User: My starting design is a nanobody against a Clostridia protein with an LpdD-like chaperone-like domain. How does it sit?

Target: METDNFWEIKKKLTFTEICVEVRRLGDDYHILVSGGECPHIGCTVLAIPRPSLDGSGKMSSTASVLNVTGHKDEEVCRYLAEKVSAGKKTTVVCTGGIHMDGITKEQIAEIVEAMRIIAGEIVDK

Nanobody: QVQLVETGGGLVQPGGSLRLSCTASGFTFGRRFTTWYRQAPGKQRELVAVIDQRRGETNYTDSVRGRFTISRDNTKNMVYLQMNSLKPEDTAVYYCNVSSSNSWGQGTQVTVSS

Backbone model:
Amino acid sequence: METDNFWEIKKKLTFTEICVEVRRLGDDYHILVSGGECPHIGCTVLAIPRPSLDGSGKMSSTASVLNVTGHKDEEVCRYLAEKVSAGKKTTVVCTGGIHMDGITKEQIAEIVEAMRIIAGEIVDK
Amino acid sequence: QVQLVETGGGLVQPGGSLRLSCTASGFTFGRRFTTWYRQAPGKQRELVAVIDQRRGETNYTDSVRGRFTISRDNTKNMVYLQMNSLKPEDTAVYYCNVSSSNSWGQGTQVTVSS
Repeated sequence: METDNFWEIKKKLTFTEICVEVRRLGDDYHILVSGGECPHIGCTVLAIPRPSLDGSGKMSSTASVLNVTGHKDEEVCRYLAEKVSAGKKTTVVCTGGIHMDGITKEQIAEIVEAMRIIAGEIVDK
Repeated sequence: QVQLVETGGGLVQPGGSLRLSCTASGFTFGRRFTTWYRQAPGKQRELVAVIDQRRGETNYTDSVRGRFTISRDNTKNMVYLQMNSLKPEDTAVYYCNVSSSNSWGQGTQVTVSS
């Protein structure tokens, strides 16, 4: 069920389907990522907005990460949390993961591109 | 929808001061993360100052640190940018923005010239 405060984005890849559920809590966002062979919670990331430290005049974010499993789940959850936090200038939590045994470099590239598209959709909504 | 109106811009000599105001229609600033940006002709919009009310923090881009002060008056539902020791390179249209908003106001022009 989709509402103004809850919706999902699904992206079909050659080897799996990624589902990203987005829930608003006031101005803040909670994001759940699932996909792959065994849906699970592999990582939880909290991101808060911060001005970029390099003086570029851009908004960035700072993330705190709690890992349960390997680095790939962290990369997915961290990317979404950081990108949405910077774009929306608010607190974001992203949890979940994508589990795939024997994942190839090509499959990782598909996931990375899907995350970029999904992050953009959330920020632009 | 969130609508923001910036006022207080103008023409000022180098070394002068201006105070910009940001007012909101249809909502309160409350504890929202609030920012000032500026855009000079031919340049991308750049961050100037932020106020993070939840954490009680302010921060500034290096080029304005020590000269500009962001503040908020919750009783008047206003956000301000106090600009001191203005330089020609501060010439730009200044915009305020709040968390979760993709909308921009018209901005207020600041021109620093002899």

Expert: Numbering each chain sequentially, Arg32 in CDR1 and Arg54 in CDR2 form salt bridges with target Asp27 and Asp28. Phe33, Thr35 and Ser99 gather around target Lys89, while framework Leu47 lies against target Pro51, Gly57 and Met59. The structures and all effects on binding are computed, not measured.

User: Does Thr35Ser in CDR1 damage the interface?

Expert: No, binding likely holds. Serine only grazes target Lys89 and Ser99 stops packing there, but the binder's Asn97 gains a hydrogen bond to that lysine, perhaps compensating. The starting design remains the current lead.

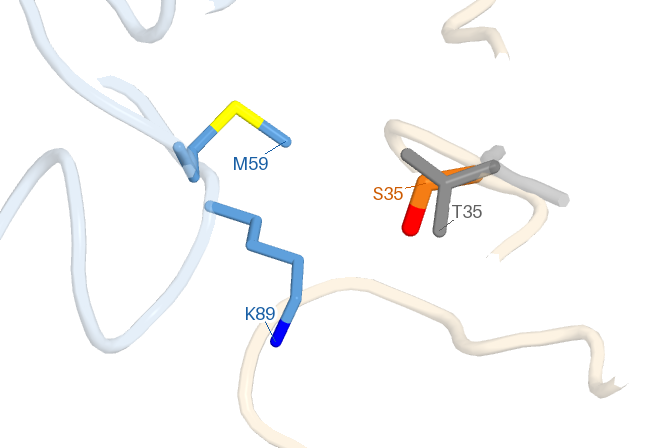
Thr35Ser near target Met59 and Lys89, with the old side chain gray, the new one orange and target residues blue. In every panel, a dashed line is a polar contact in that particular model; the text counts only contacts that most of the models share.

User: Do Arg54Leu, Arg55Asp and Ser100Glu together strengthen the hold?

Expert: No, predicted binding gets weaker, and no reliable pose emerges. Leucine cannot reproduce Arg54's salt bridge or its hydrogen bond to target Thr91, and Glu100 puts negative charge near target Asp27. Either could hurt, as could disturbing Arg55's contact with target Ile48.

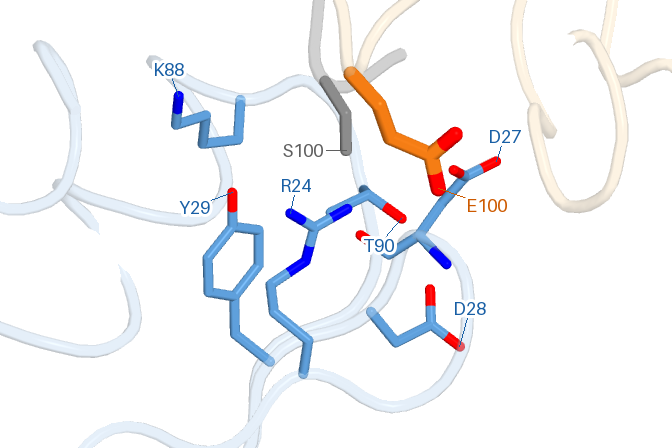
Ser100Glu, overlaid on the earlier pose, near target Asp27, Tyr29 and Lys88.

User: Tell me if Ser99Gly in CDR3 compromises binding.

Expert: Yes, predicted binding is compromised, and the placement becomes uncertain. Glycine removes a side chain that rests against target Lys89 and may loosen the loop.

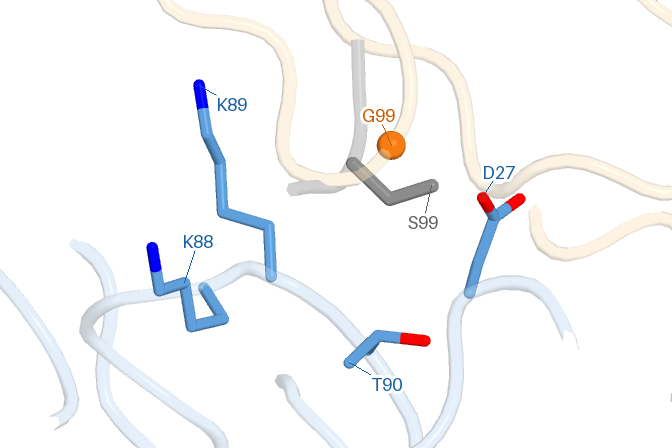
Ser99Gly near target Lys88, Lys89 and Thr90.

User: Is the Ser100Asn mutant worse than the current lead?

Expert: No, it is predicted to be far better, and becomes the current lead. The backbone hydrogen bond to target Lys88 stays, while asparagine lies against target Tyr29 and hydrogen-bonds to both it and the Asp27 backbone. The longer amide apparently reaches partners that serine cannot. Neighbouring Ser99 trades packing on target Lys89 for a hydrogen bond to its backbone.

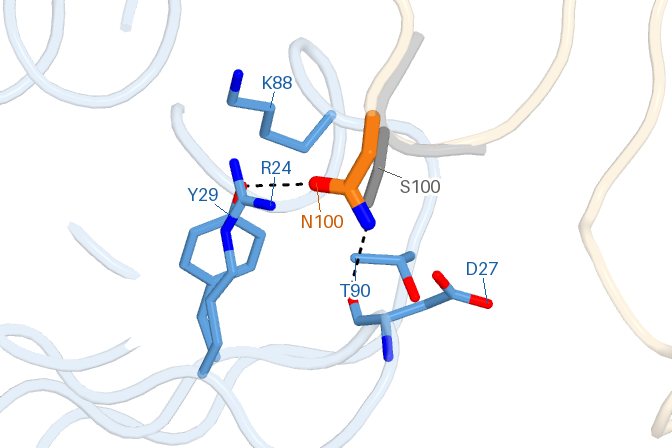
Ser100Asn near target Asp27, Tyr29 and Lys88.

User: Is binding impaired by Arg32Phe, Val50Thr and Asn102Ser?

Expert: Yes, severely in the prediction, with no dependable pose. Phenylalanine cannot form Arg32's salt bridge, threonine adds polarity against target Pro51, and serine may fall short of the backbone of target Val123, Asp124 and Lys125, which Asn102 hydrogen-bonds to. These effects cannot be separated.

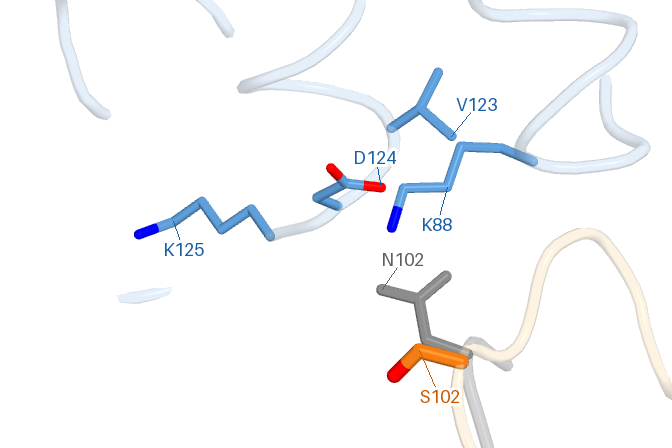
Asn102Ser, overlaid on the earlier pose, near target Val123, Asp124 and Lys125.

User: Does Asp52Tyr in CDR2 give better affinity?

Expert: No, much poorer predicted affinity. Asp52 has no steady contact. Tyrosine touches target Arg50 and Pro51, but the nanobody sits differently, suggesting the ring does not fit the previous arrangement.

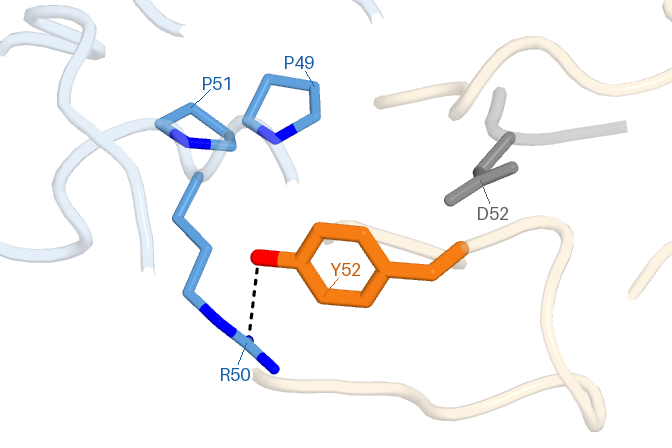
Asp52Tyr near target Pro49, Arg50 and Pro51.

User: Do Phe33Ala, Ser99Asn and Asn100Tyr damage the interface?

Expert: Yes, binding likely suffers greatly, and the pose is unresolved. Alanine removes the ring touching target Pro49, Met59 and Lys89, while the CDR3 changes may disrupt the hydrogen bonds of Ser99 and Asn100. No one change can be blamed.

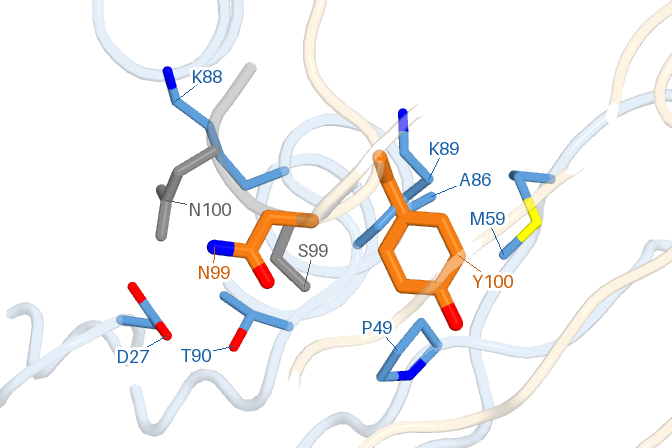
Asn100Tyr and Ser99Asn, overlaid on the earlier pose, near target Asp27, Lys88 and Lys89.

User: Does Thr35Asp strengthen the hold?

Expert: No, predicted binding gets much weaker, without a trustworthy pose. Threonine rests against target Lys89, so an acid looks complementary, but these surroundings may not let it pair well enough to repay the cost of burying a charge.

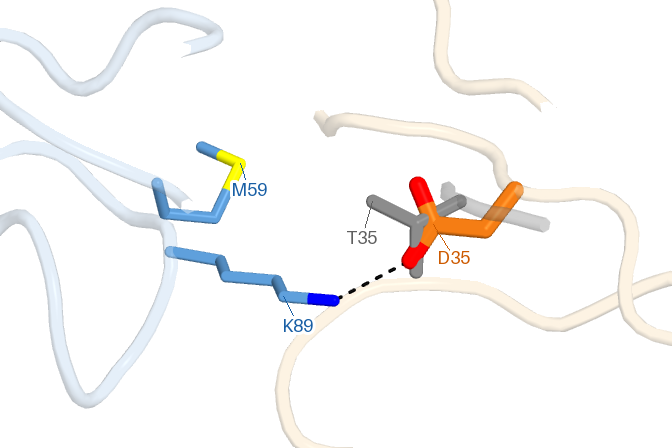
Thr35Asp near target Met59 and Lys89.

User: Tell me if Asn102Leu in CDR3 compromises binding.

Expert: Yes, heavily according to the prediction, which finds no settled pose. Leucine's side chain cannot hydrogen-bond to the target's C-terminal backbone, and this design may depend on those bonds.

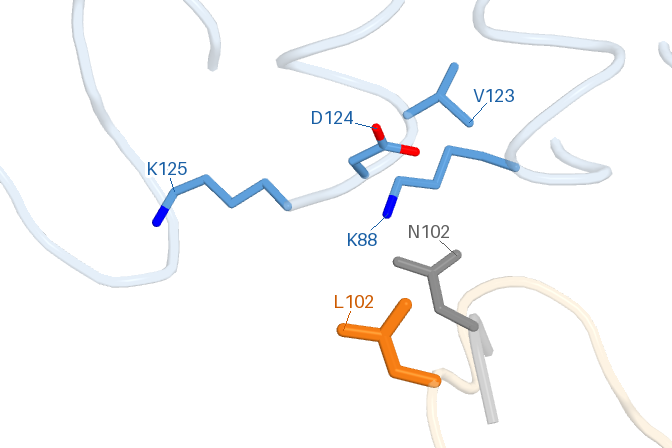
Asn102Leu near target Val123, Asp124 and Lys125.

User: Is the mutant with Arg31Asn, Phe33Leu and Thr35Asp worse than the current lead?

Expert: No, it is predicted to be better, and all three changes carry forward. Asp35 forms a salt bridge with target Lys89. Leu33 keeps target Pro49 and Lys89 but gives up Met59, which the binder's Val50 now touches. Position 31 has no steady contact either way. Since Thr35Asp alone fares badly, context matters: perhaps the smaller leucine leaves room for the charges to pair.

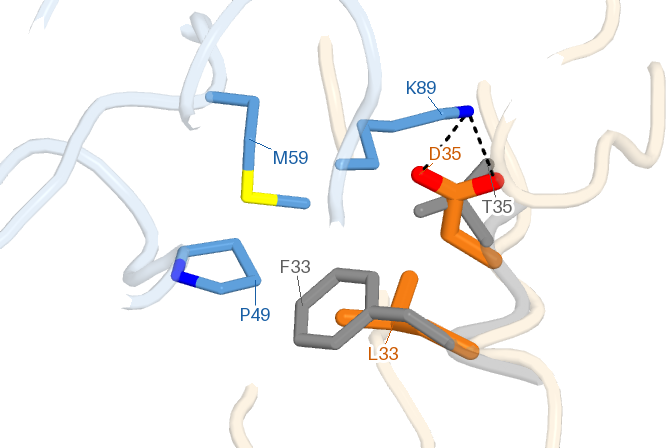
Phe33Leu and Thr35Asp near target Pro49, Met59 and Lys89.

User: Is binding impaired by Asn97Ser in CDR3?

Expert: No, it is predicted to be preserved. Asparagine only brushes target Lys89, whereas serine hydrogen-bonds to it, possibly adding little because Asp35 already engages that lysine. The current lead keeps Asn97.

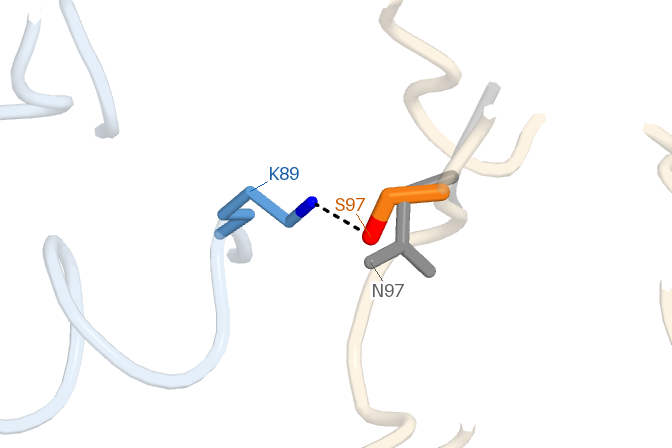
Asn97Ser near target Lys89.

User: Does Val50Ile in CDR2 give better affinity?

Expert: No, poorer predicted affinity. Valine touches target Pro51 and Met59, but isoleucine keeps only Pro51. The extra carbon may fit this hydrophobic patch awkwardly.

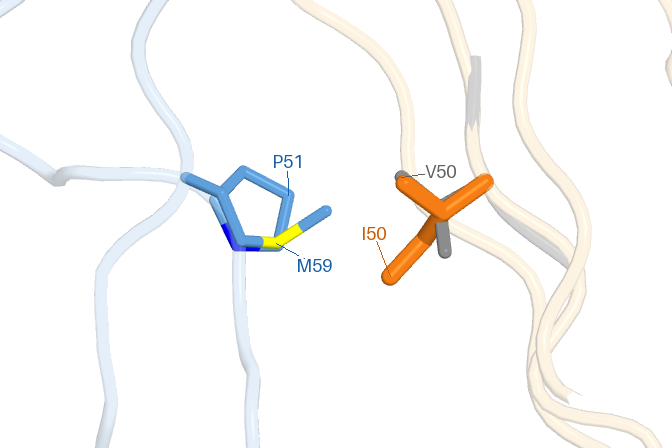
Val50Ile near target Pro51 and Met59.

User: Do Gln53Pro, Asn59Trp and Asn102Leu damage the interface?

Expert: No, they likely benefit binding, and this mutant becomes the current lead. Trp59 replaces asparagine against target Pro51, offering the kind of aromatic face that suits proline. Pro53, like the glutamine, makes no steady contact but may stiffen CDR2. Leu102 exchanges hydrogen bonds to the backbone of target Asp124 and Lys125 for packing against them, and Leu33 now reaches target Met59. This mutant alone cannot assign the credit.

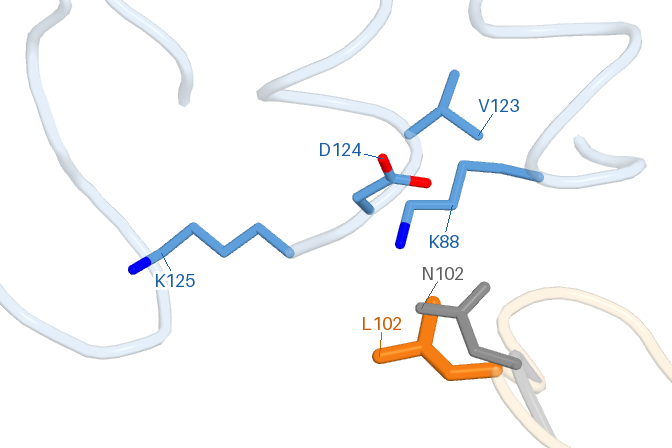
Asn102Leu near target Val123, Asp124 and Lys125.

User: Does Arg54Thr strengthen the hold?

Expert: No, predicted binding gets far weaker, and the pose is unreliable. Threonine is short and uncharged, so the likely cause is losing arginine's links to target Asp28 and Thr91.

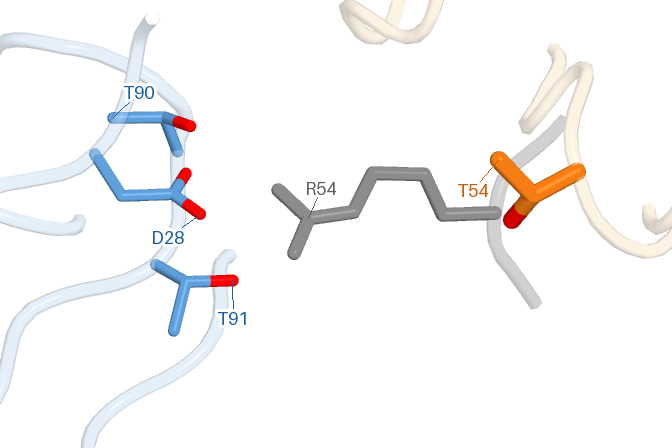
Arg54Thr, overlaid on the earlier pose, near target Asp28, Thr90 and Thr91.

User: Tell me if Arg55Tyr, Asn100Arg and Leu102Asn compromise binding.

Expert: Yes, predicted binding is badly compromised, with no convincing placement. Arginine may be too long to reproduce Asn100's hydrogen bonds to target Asp27 and Tyr29. The changes also alter Arg55's contact with target Ile48 and Leu102's with the C-terminus, so the cause is uncertain.

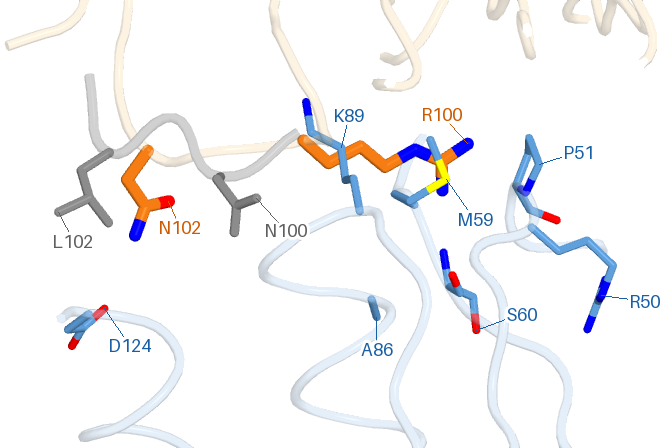
Asn100Arg and Leu102Asn, overlaid on the earlier pose, with target Met59, Lys89 and Asp124 among the residues drawn.

User: Is Leu102Asn alone worse than the current lead?

Expert: No, it is predicted to be equivalent, so leucine stays. Hydrogen bonds to the backbone of target Val123, Asp124 and Lys125 replace leucine's packing, and Ser99 again rests on target Lys89. This suggests the earlier gain comes from Pro53, Trp59 or both, and the preceding loss from Tyr55, Arg100 or both.

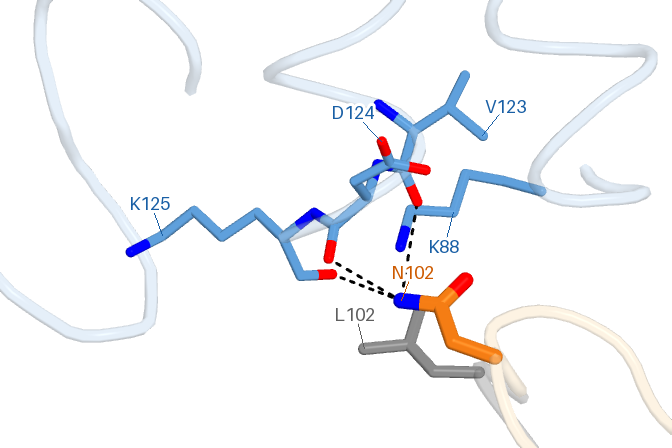
Leu102Asn near target Val123, Asp124 and Lys125.

User: Which design is best overall?

Expert: The one carrying Arg31Asn, Phe33Leu, Thr35Asp, Gln53Pro, Asn59Trp, Ser100Asn and Asn102Leu. It is predicted to bind far better than the start, with a confidently modelled interface.

Final design: QVQLVETGGGLVQPGGSLRLSCTASGFTFGNRLTDWYRQAPGKQRELVAVIDPRRGETWYTDSVRGRFTISRDNTKNMVYLQMNSLKPEDTAVYYCNVSNSLSWGQGTQVTVSS

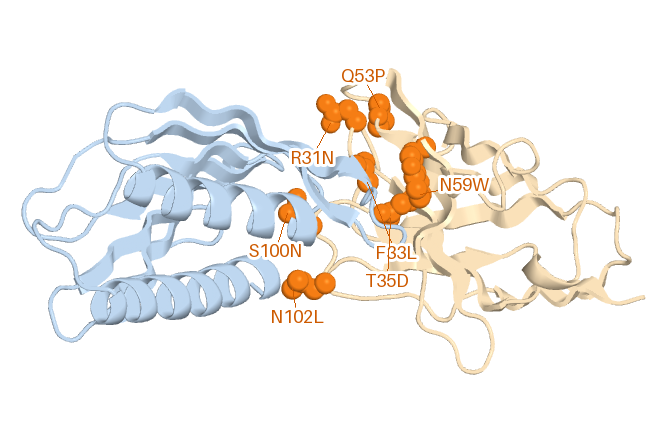
The final complex, target pale blue and binder pale orange, with side chains that differ from the start as orange spheres.

User: What does this target want from a binder?

Expert: The predictions favor asparagine at binder position 100, hydrogen-bonding to target Tyr29 and the Asp27 backbone, and arginine at 54, pairing with target Asp28. Arg32 pairs with target Asp27, though it is never changed alone.

Around target Lys89, they favor Ser99, a hydrogen bond from framework Tyr37, and Asp35, whose benefit appears only in company with Leu33 and Asn31. The target's Pro49, Pro51 and Met59 patch suits fitted hydrophobic side chains: Leu33, Leu47, Val50 and probably Trp59. Position 102 accepts leucine or asparagine in the final design, but the earlier one needs its asparagine kept.

The predictions disfavor extra bulk at 50 or 52, glycine at 99 and losing Arg54. They also warn against assuming that a change behaves the same way in every background.